# A Minibinder Interface on Thymidine Kinase

The surface covered by the binder was made largely of loops, bordered by short stretches of strand and one face of a helix. It belonged to thymidine kinase from Bacillota, an enzyme that phosphorylates thymidine.

Target sequence: MAKLYFRYGTMNSGKSIEVLRVAHNYEEQGKKVLLFTPAVDYRDGVGTVASRIGMRKEGIVIDDQLDMVALAAKERPKCILIDEAQFLNKQQVLQLTEITDTLGIPVIAYGLRADFMAQLFEGSYHLLAWADKIEEIKTVCWYCDRKATMNMRLEDGRPVFEGEQIQIGGNESYLPVCRKCYSSKKKQAHIL

Starting binder, 64 residues in three helices: MTNTETLSELLRQAQALPLSAGELNEFVETFHGGLAMPEDEQGPYVEAARQYLARARARIRAAQ

Here is the predicted structure of the unmutated complex.
């Protein structure tokens, strides 16, 4: 039975590498795969999934007009991959469930769980509710040996805990951190 | 040194450098990509991490 997977990790967790390797493995077996990416981080008509080590694949950009169910029915892929799934809305997540349930095509949605303020992204909120399987991509805390579960944003090298969930064109970077280190850095930033 | 030990040493080196936002994002993702692999498959990630640090060091020297 085809299933909807939500595979989540922190920023910089290597999830783009996993997306590209899964796509490559299908294609080496002669199996068609479709890769989707939401429009939020890309200009219209341009969508490339790229890894930090130079792997690349063009994806289909998801905008408000795209009917993923109709496209999947037409193209009949063996698997569908979603990168940046945290940026989906509810209706788009429901389209993914329809693809699995009515077309029998497995869907693997990769993304973040929560932003740097520990708030769920909309797509992640709905995927946590609707996915058949929820799997964590494990990462290591930048500051200690514990498993990282939080995204910490740095601006000009300093941790920040308030701001826009989506920031385009800034000087930000992201570190995976455990909750203890996240909380500690947040307390230091809010000197009482 | 094993590849995992080398990745750990490269992490310590990265933490000591004033990496730009882009350089930090590239290194951290490469590091975790490598840790996700069996040790005998980590070599390309070790090499990529070394190259990111070498480029960062060159940028830092050019700015001095």
């Amino acid at each position: 039975m085809a299933k909807l997977y939500f595979r989540y990790g922190t920023m910089n967790s290597g999830k783009s590498i996993e997306v590209l390797r899964v796509a490559h493995n299908y294609e080496e077996q002669g199996k068609k795969v479709l890769l989707f990416t939401p429009a939020v981080d890309y200009r219209d008509g341009v969508g490339t999934v790229a890894s930090r080590i130079g792997m690349r694949k063009e994806g289909i950009v998801i905008d408000d007009q795209l009917d993923m169910v109709a496209l999947a029915a037409k193209e009949r892929p063996k698997c569908i991959l979603i990168d940046e799934a945290q940026f989906l809305n509810k209706q788009q997540v429901l389209q993914l469930t329809e693809i699995t349930d009515t077309l029998g095509i497995p869907v693997i949605a990769y993304g973040l769980r929560a932003d740097f303020m520990a708030q769920l992204f909309e797509g992640s909120y709905h995927l946590l509710a609707w996915a058949d399987k929820i799997e964590e991509i494990k990462t290591v805390c930048w500051y200690c040996d514990r498993k990282a579960t939080m995204n910490m944003r740095l601006e000009d090298g300093r941790p920040v805990f308030e701001g826009e969930q989506i920031q385009i064109g800034g000087n930000e970077s992201y570190l995976p951190v455990c909750r203890k280190c996240y909380s500690s850095k947040k307390k230091q930033a809010h000197i009482l | 040194m094993t590849n995992t030990e080398t990745l750990s040493e490269l992490l310590r080196q990265a933490q000591a450098l004033p990496l730009s936002a882009g350089e930090l994002n590239e290194f951290v993702e490469t590091f975790h990509g490598g840790l996700a692999m069996p040790e005998d498959e980590q070599g390309p990630y070790v090499e990529a991490a070394r190259q990111y640090l070498a480029r960062a060091r060159a940028r830092i020297r050019a700015a001095q």

All structures and binding outcomes described here were computed, and none was measured. Each mutant made one change to the working design, meaning the best design so far, and only a predicted improvement was carried forward.

## Helix 2 and its surroundings

The first mutant, A21W, replaced an alanine in helix 2. No contacts could be assigned to that alanine, because the starting design had no reliable placement on the target. The predicted effect on binding, judged against the start, was a reduction. The mutant could not be placed reliably either, so contacts offered no explanation.

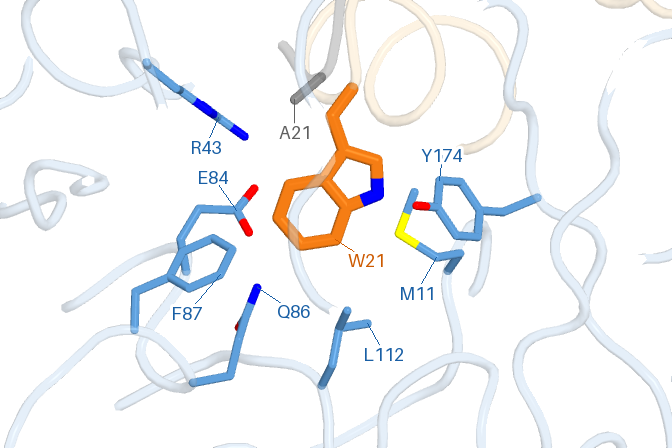
A21W near target R43, F87 and Y174, with the old binder laid onto the new pose, the old side chain gray, the new one orange and target residues blue. Each close-up shows one of several predicted models, with close polar atoms joined by dashes; some don't hold up in repeat predictions, and the text doesn't count them.

L24F exchanged a leucine one turn along, its partners likewise unknown, for an aromatic ring. The predicted outcome was a loss of affinity. The binding mode remained uncertain, leaving the cause open.

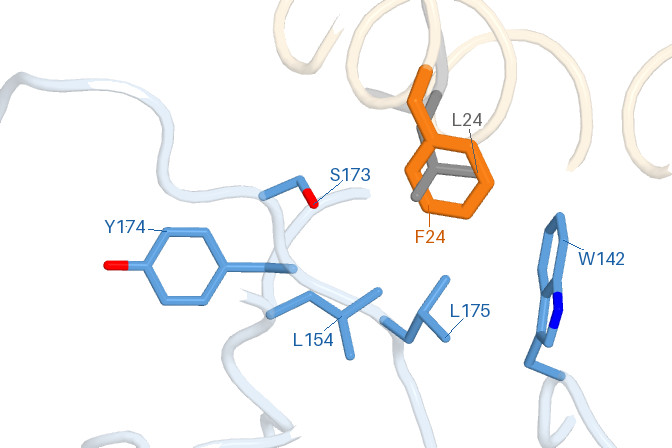
L24F with target W142, L154, S173 and L175.

G33E gave an acidic side chain to a helix 2 glycine that also had no assignable contacts. The mutant was classed by prediction as affinity-enhancing and became the working design. The binder now took a definite position, with its E33 lying against target I17, S51 and R52 and hydrogen bonding to the R52 backbone. Glutamate probably supplied an anchor that glycine could not, and it may also have steadied the helix.

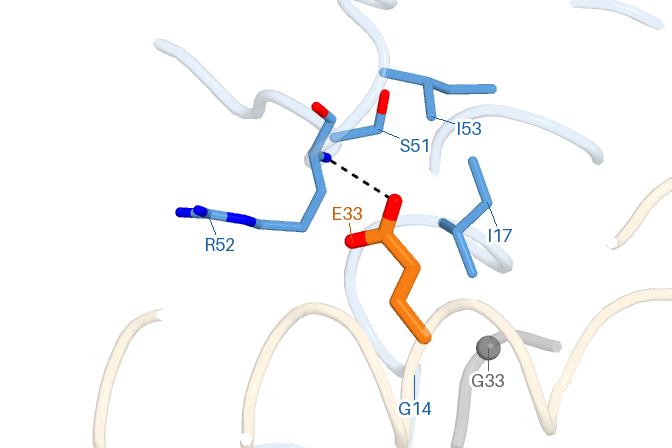
G33E with target I17, S51, R52 and I53.

E29D shortened a binder glutamate that rested on target R52 and formed a salt bridge with it. Compared with the working design, it was predicted to reduce affinity, and the complex was no longer well defined. Aspartate kept the charge with one methylene fewer, which suggested that reach mattered, although its weaker preference for helices could also have contributed.

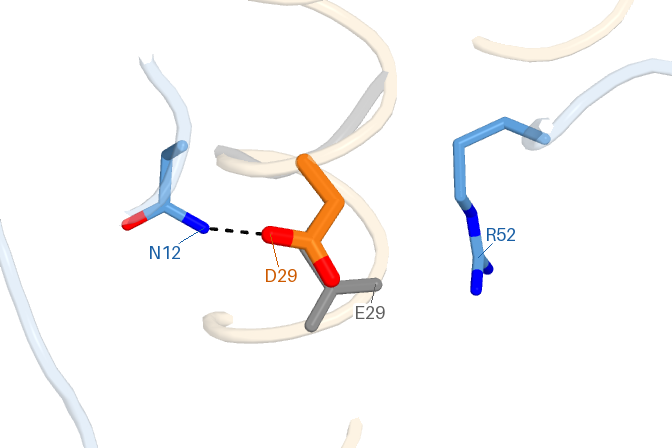
E29D with target N12 and R52.

Y52V, in helix 3, removed a binder tyrosine that hydrogen bonded to target R52. The variant was expected to gain affinity and was carried forward. Valine made no lasting contact with the target, but helix 2 changed partners. Binder N25 gained a hydrogen bond to target N12, binder E26 met target R52, and binder V28 traded target L175 for P176. Binder A21 lost a backbone hydrogen bond to target S173, and binder F27 left target W142. The benefit therefore seemed indirect, perhaps because removing the ring let helix 2 settle differently.

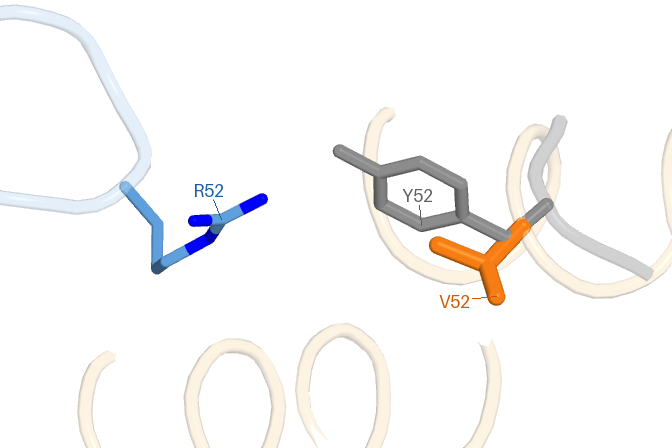
Binder Y52V with target R52.

L35K put a charge in place of a leucine that only grazed target V140. Its computed effect on binding was neutral, and leucine was retained. Lysine lay more fully against V140, but this apparently peripheral contact brought no advantage.

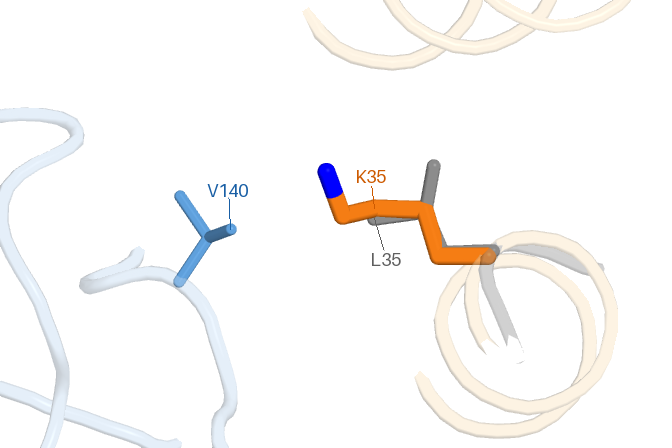
L35K with target V140.

E33Y replaced the glutamate that touched target I17, S51 and R52 and bonded to the R52 backbone. The predicted outcome was a large loss of affinity, with no dependable placement of the binder. Since glutamate outperformed both glycine and tyrosine, the site seemed to suit a slender, flexible hydrogen bond acceptor.

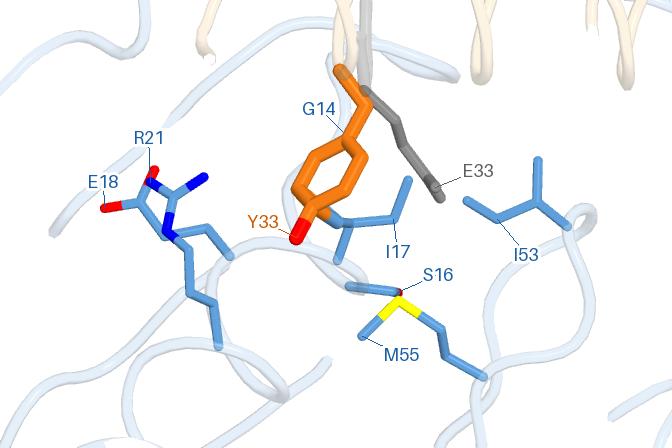
E33Y with target G14, I17, R21 and I53.

Y45T removed a helix 3 tyrosine that leaned on target I53. The prediction classed this mutant as strongly affinity-reducing, and its position on the target became uncertain. Threonine is short and branches beside the backbone, so it may have both left a gap and weakened the helix.

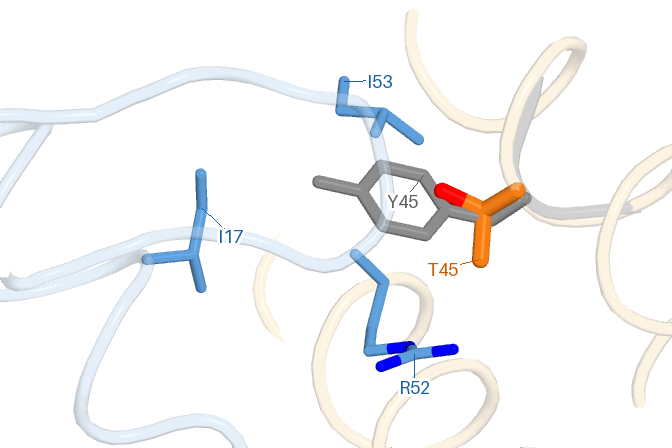
Y45T laid onto the earlier design's pose, with target I17, R52 and I53.

## The patches around target W142 and R52

L11K changed a helix 1 leucine that sat against target W142. Compared with the working design, it was predicted to enhance affinity, and it joined G33E/Y52V. Lysine kept the tryptophan contact, hydrogen bonded to the backbone of target C141 and W142, and formed a salt bridge with target D145. Binder F27 also returned to W142. The hydrocarbon part of lysine probably did the work of leucine while its amino group added polar contacts.

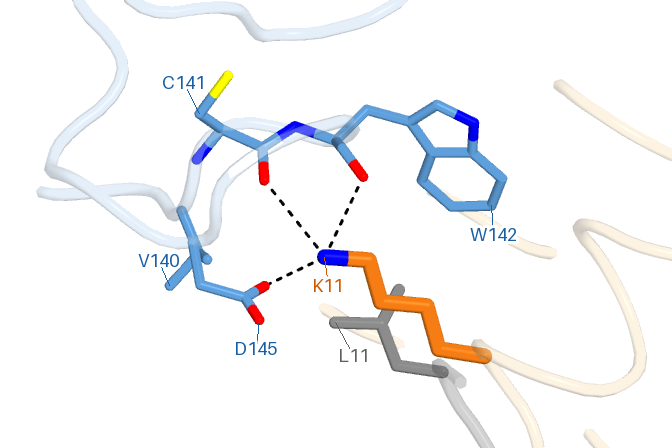
L11K with target C141, W142 and D145.

V28A trimmed a helix 2 valine lodged among target N12, W142 and P176. The variant was expected to keep about the same affinity and was not adopted. Alanine touched only W142, while binder H32 picked up all three of the valine's partners and a few other contacts lapsed. The neighbouring histidine may have compensated for the smaller side chain.

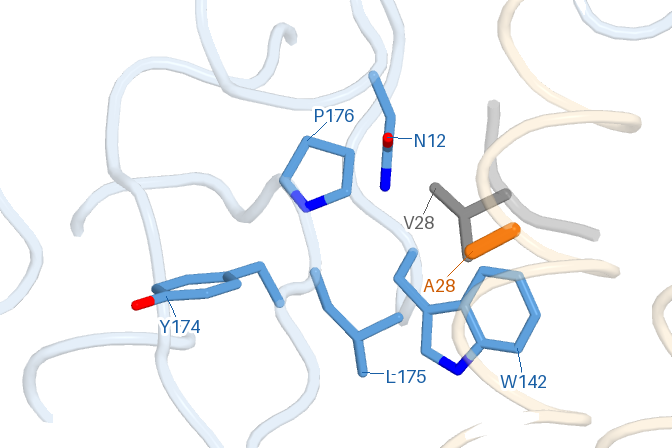
V28A with target N12, W142 and P176.

Y45K substituted lysine for the tyrosine beside target I53. Judged against the working design, the modelled effect was neutral, so tyrosine stayed. Lysine just brushed target I17, and binder E26, E29 and T30 each lost an interaction with target R52. The ring thus appeared dispensable, and the trouble with threonine more likely lay in its shortness or branching.

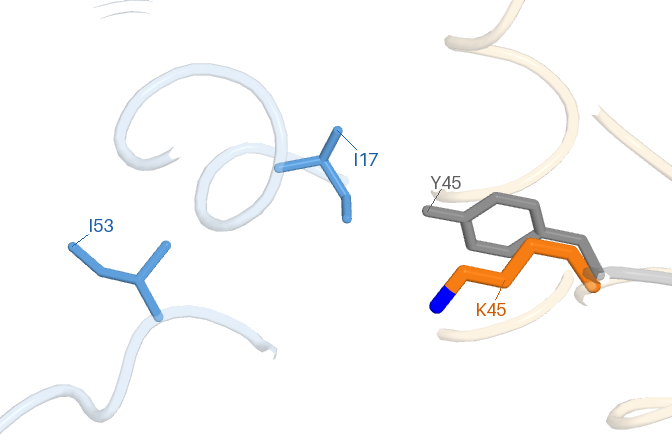
Y45K with target I17 and I53.

E26M removed the charge from a helix 2 glutamate that lay along target R52 in a salt bridge. The predicted outcome was essentially unchanged affinity, and the change was set aside. Methionine still touched R52, although binder E33 lost contact with target G14. Packing along the arginine may have been worth about as much as the ion pair.

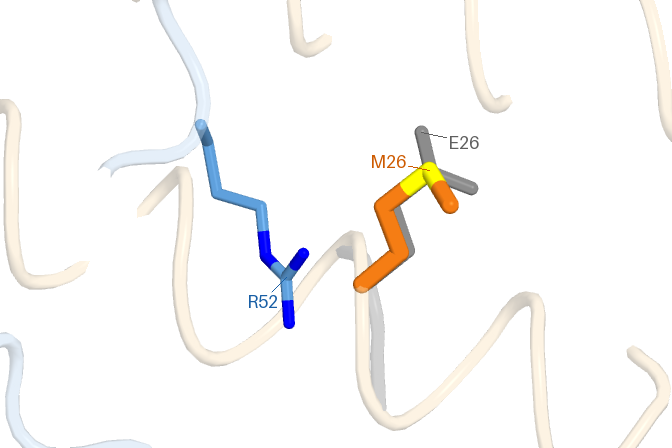
E26M with target R52.

L24Y enlarged a leucine that fitted against target W142, S173 and L175. This mutant was computed to be strongly affinity-reducing. Tyrosine kept those partners and reached target L154, and some contacts formed elsewhere, but binder K11 lost its bond to target C141 and binder E26 its salt bridge. Together with L24F, this suggested that an aromatic ring was too bulky here and shifted the binder, however many neighbours it touched.

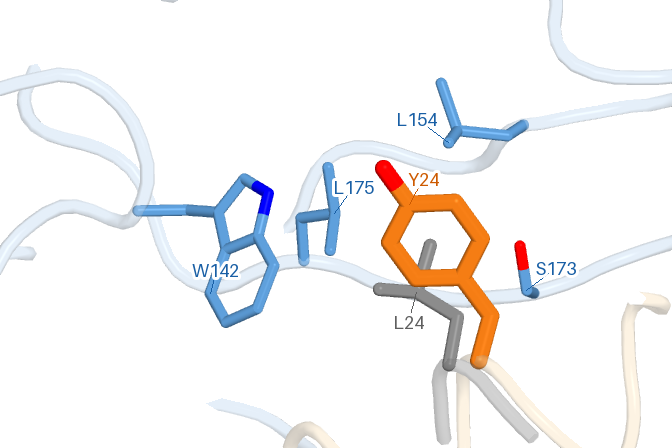
L24Y with target W142, L154, S173 and L175.

V28K introduced a long, charged side chain where valine met target N12, W142 and P176. Relative to the working design, it was predicted to reduce affinity greatly. Lysine hydrogen bonded to target N12 and the Y174 backbone and lay against W142, Y174 and L175. Meanwhile binder L24 came away from target S173 and L175, and binder N25 lost its bond to target N12. Because alanine had been tolerated, crowding and the cost of partly burying a charge were the likely causes.

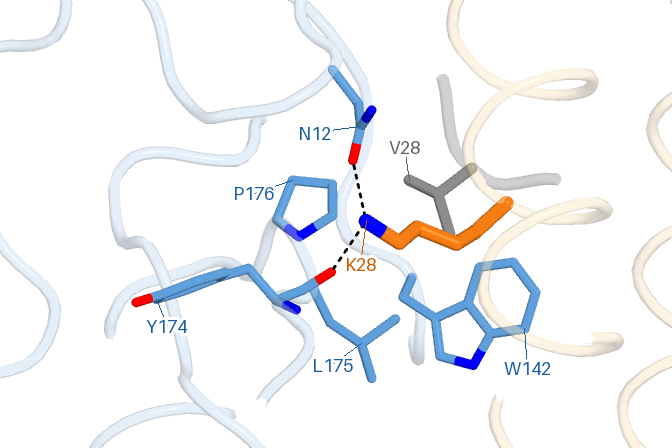
V28K with target N12, W142, Y174 and L175.

## The target loop from T139 to W142 and the binder's periphery

H32Y replaced a helix 2 histidine that touched target S13 and T139 and hydrogen bonded to the V140 backbone. The variant was expected to gain affinity and became the working design. Tyrosine nestled among target N12, T139, V140, W142 and P176, bonding to the backbone of both V140 and W142. Binder N25 gained a hydrogen bond to target S173, binder V28 reached target L175, and binder E29 formed a salt bridge with target R52, while binder K11 and L24 gave up some contacts. The larger ring probably filled this hollow better while still satisfying the loop's backbone.

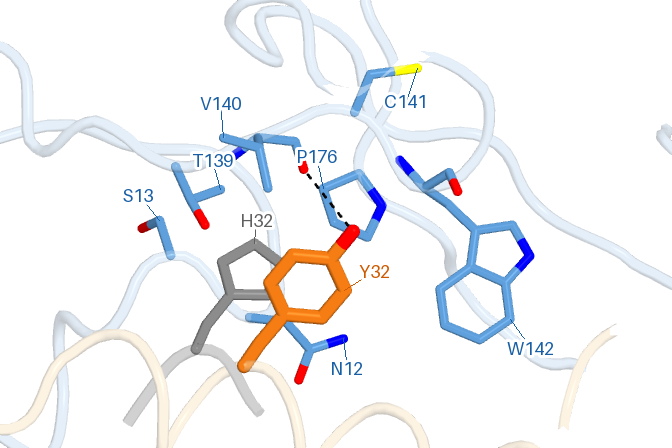
H32Y with target N12, T139, V140, W142 and P176.

A54E altered a helix 3 alanine that had no persistent contact with the target. The predicted effect on binding was neutral, and alanine was kept. Glutamate found no partner either, as would be expected of a position outside the interface.

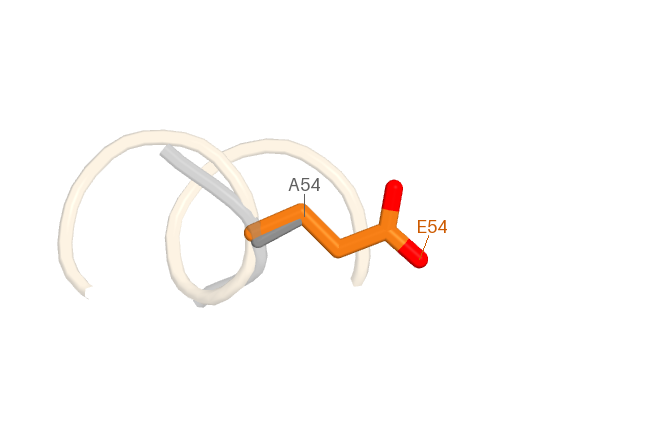
A54E, with no target residue close enough to be drawn.

Y32Q exchanged the tyrosine, with its broad packing and its bonds to target V140 and W142, for a flexible amide. The predicted outcome was a loss of affinity. Glutamine touched target S13, T139 and P176 and kept the V140 backbone bond, but no longer engaged W142. The gains and losses elsewhere that had accompanied tyrosine were reversed. Hydrogen bonding without the ring's surface seemed insufficient.

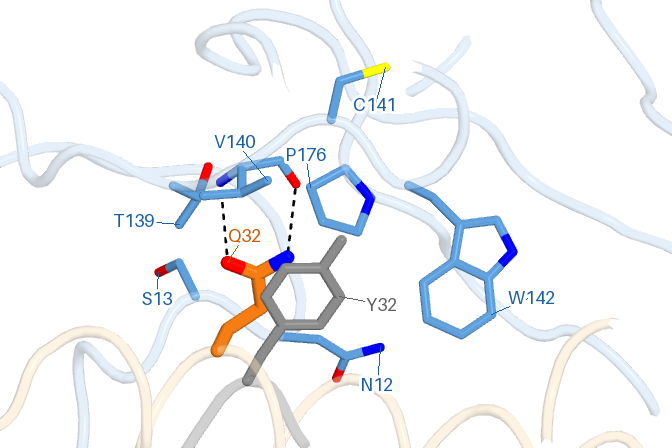
Y32Q with target S13, T139, V140, W142 and P176.

Y32N placed a shorter amide where the same tyrosine spanned target N12, P176 and the W142 loop. This mutant was classed as affinity-reducing in the prediction. Asparagine bonded to the backbone of target N12 and touched S13, and the surrounding contacts shifted as they had with glutamine. It was apparently too short to reach the W142 loop.

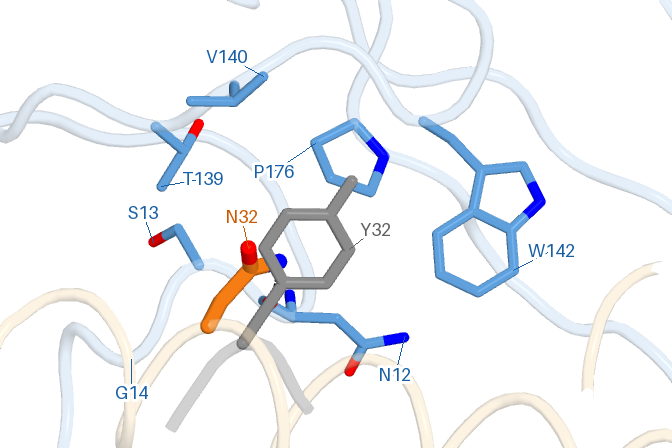
Y32N with target N12, S13, V140 and W142.

## The whole interface

The best design overall carried L11K/H32Y/G33E/Y52V. It was predicted to bind far better than the start, with a confidently modelled interface.

Final sequence: MTNTETLSELKRQAQALPLSAGELNEFVETFYEGLAMPEDEQGPYVEAARQVLARARARIRAAQ

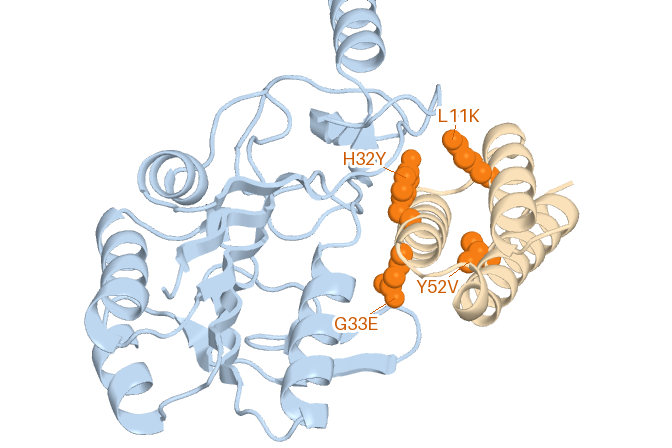
The final complex, with the target pale blue, the binder pale orange and side chains that differ from the start shown as orange spheres.

The predictions favored a binder whose second helix joined two patches of the target. Around target W142, they preferred tyrosine at binder position 32 to histidine or either amide, and lysine to leucine at position 11. Both preferred residues combined packing with hydrogen bonding to the target backbone. Binder Q15, L24, F27 and V28 completed the enclosure of the tryptophan, while binder N25 bonded to target E172 and S173. Space here appeared limited: position 24 favored leucine over aromatic rings, and position 28 accepted valine or alanine but not lysine.

Around target R52, the predictions favored glutamate at binder positions 29 and 33, and weighed against aspartate at the former and glycine or tyrosine at the latter. Binder position 26 accepted glutamate or methionine. In helix 3, position 45 suited a long side chain, tyrosine or lysine, but not threonine, and position 52 did better with valine than with tyrosine despite losing a direct contact. Across the interface, the predictions favored side chains of fitting length and shape, and disfavored extra bulk at positions 24 and 28 even when it added contacts.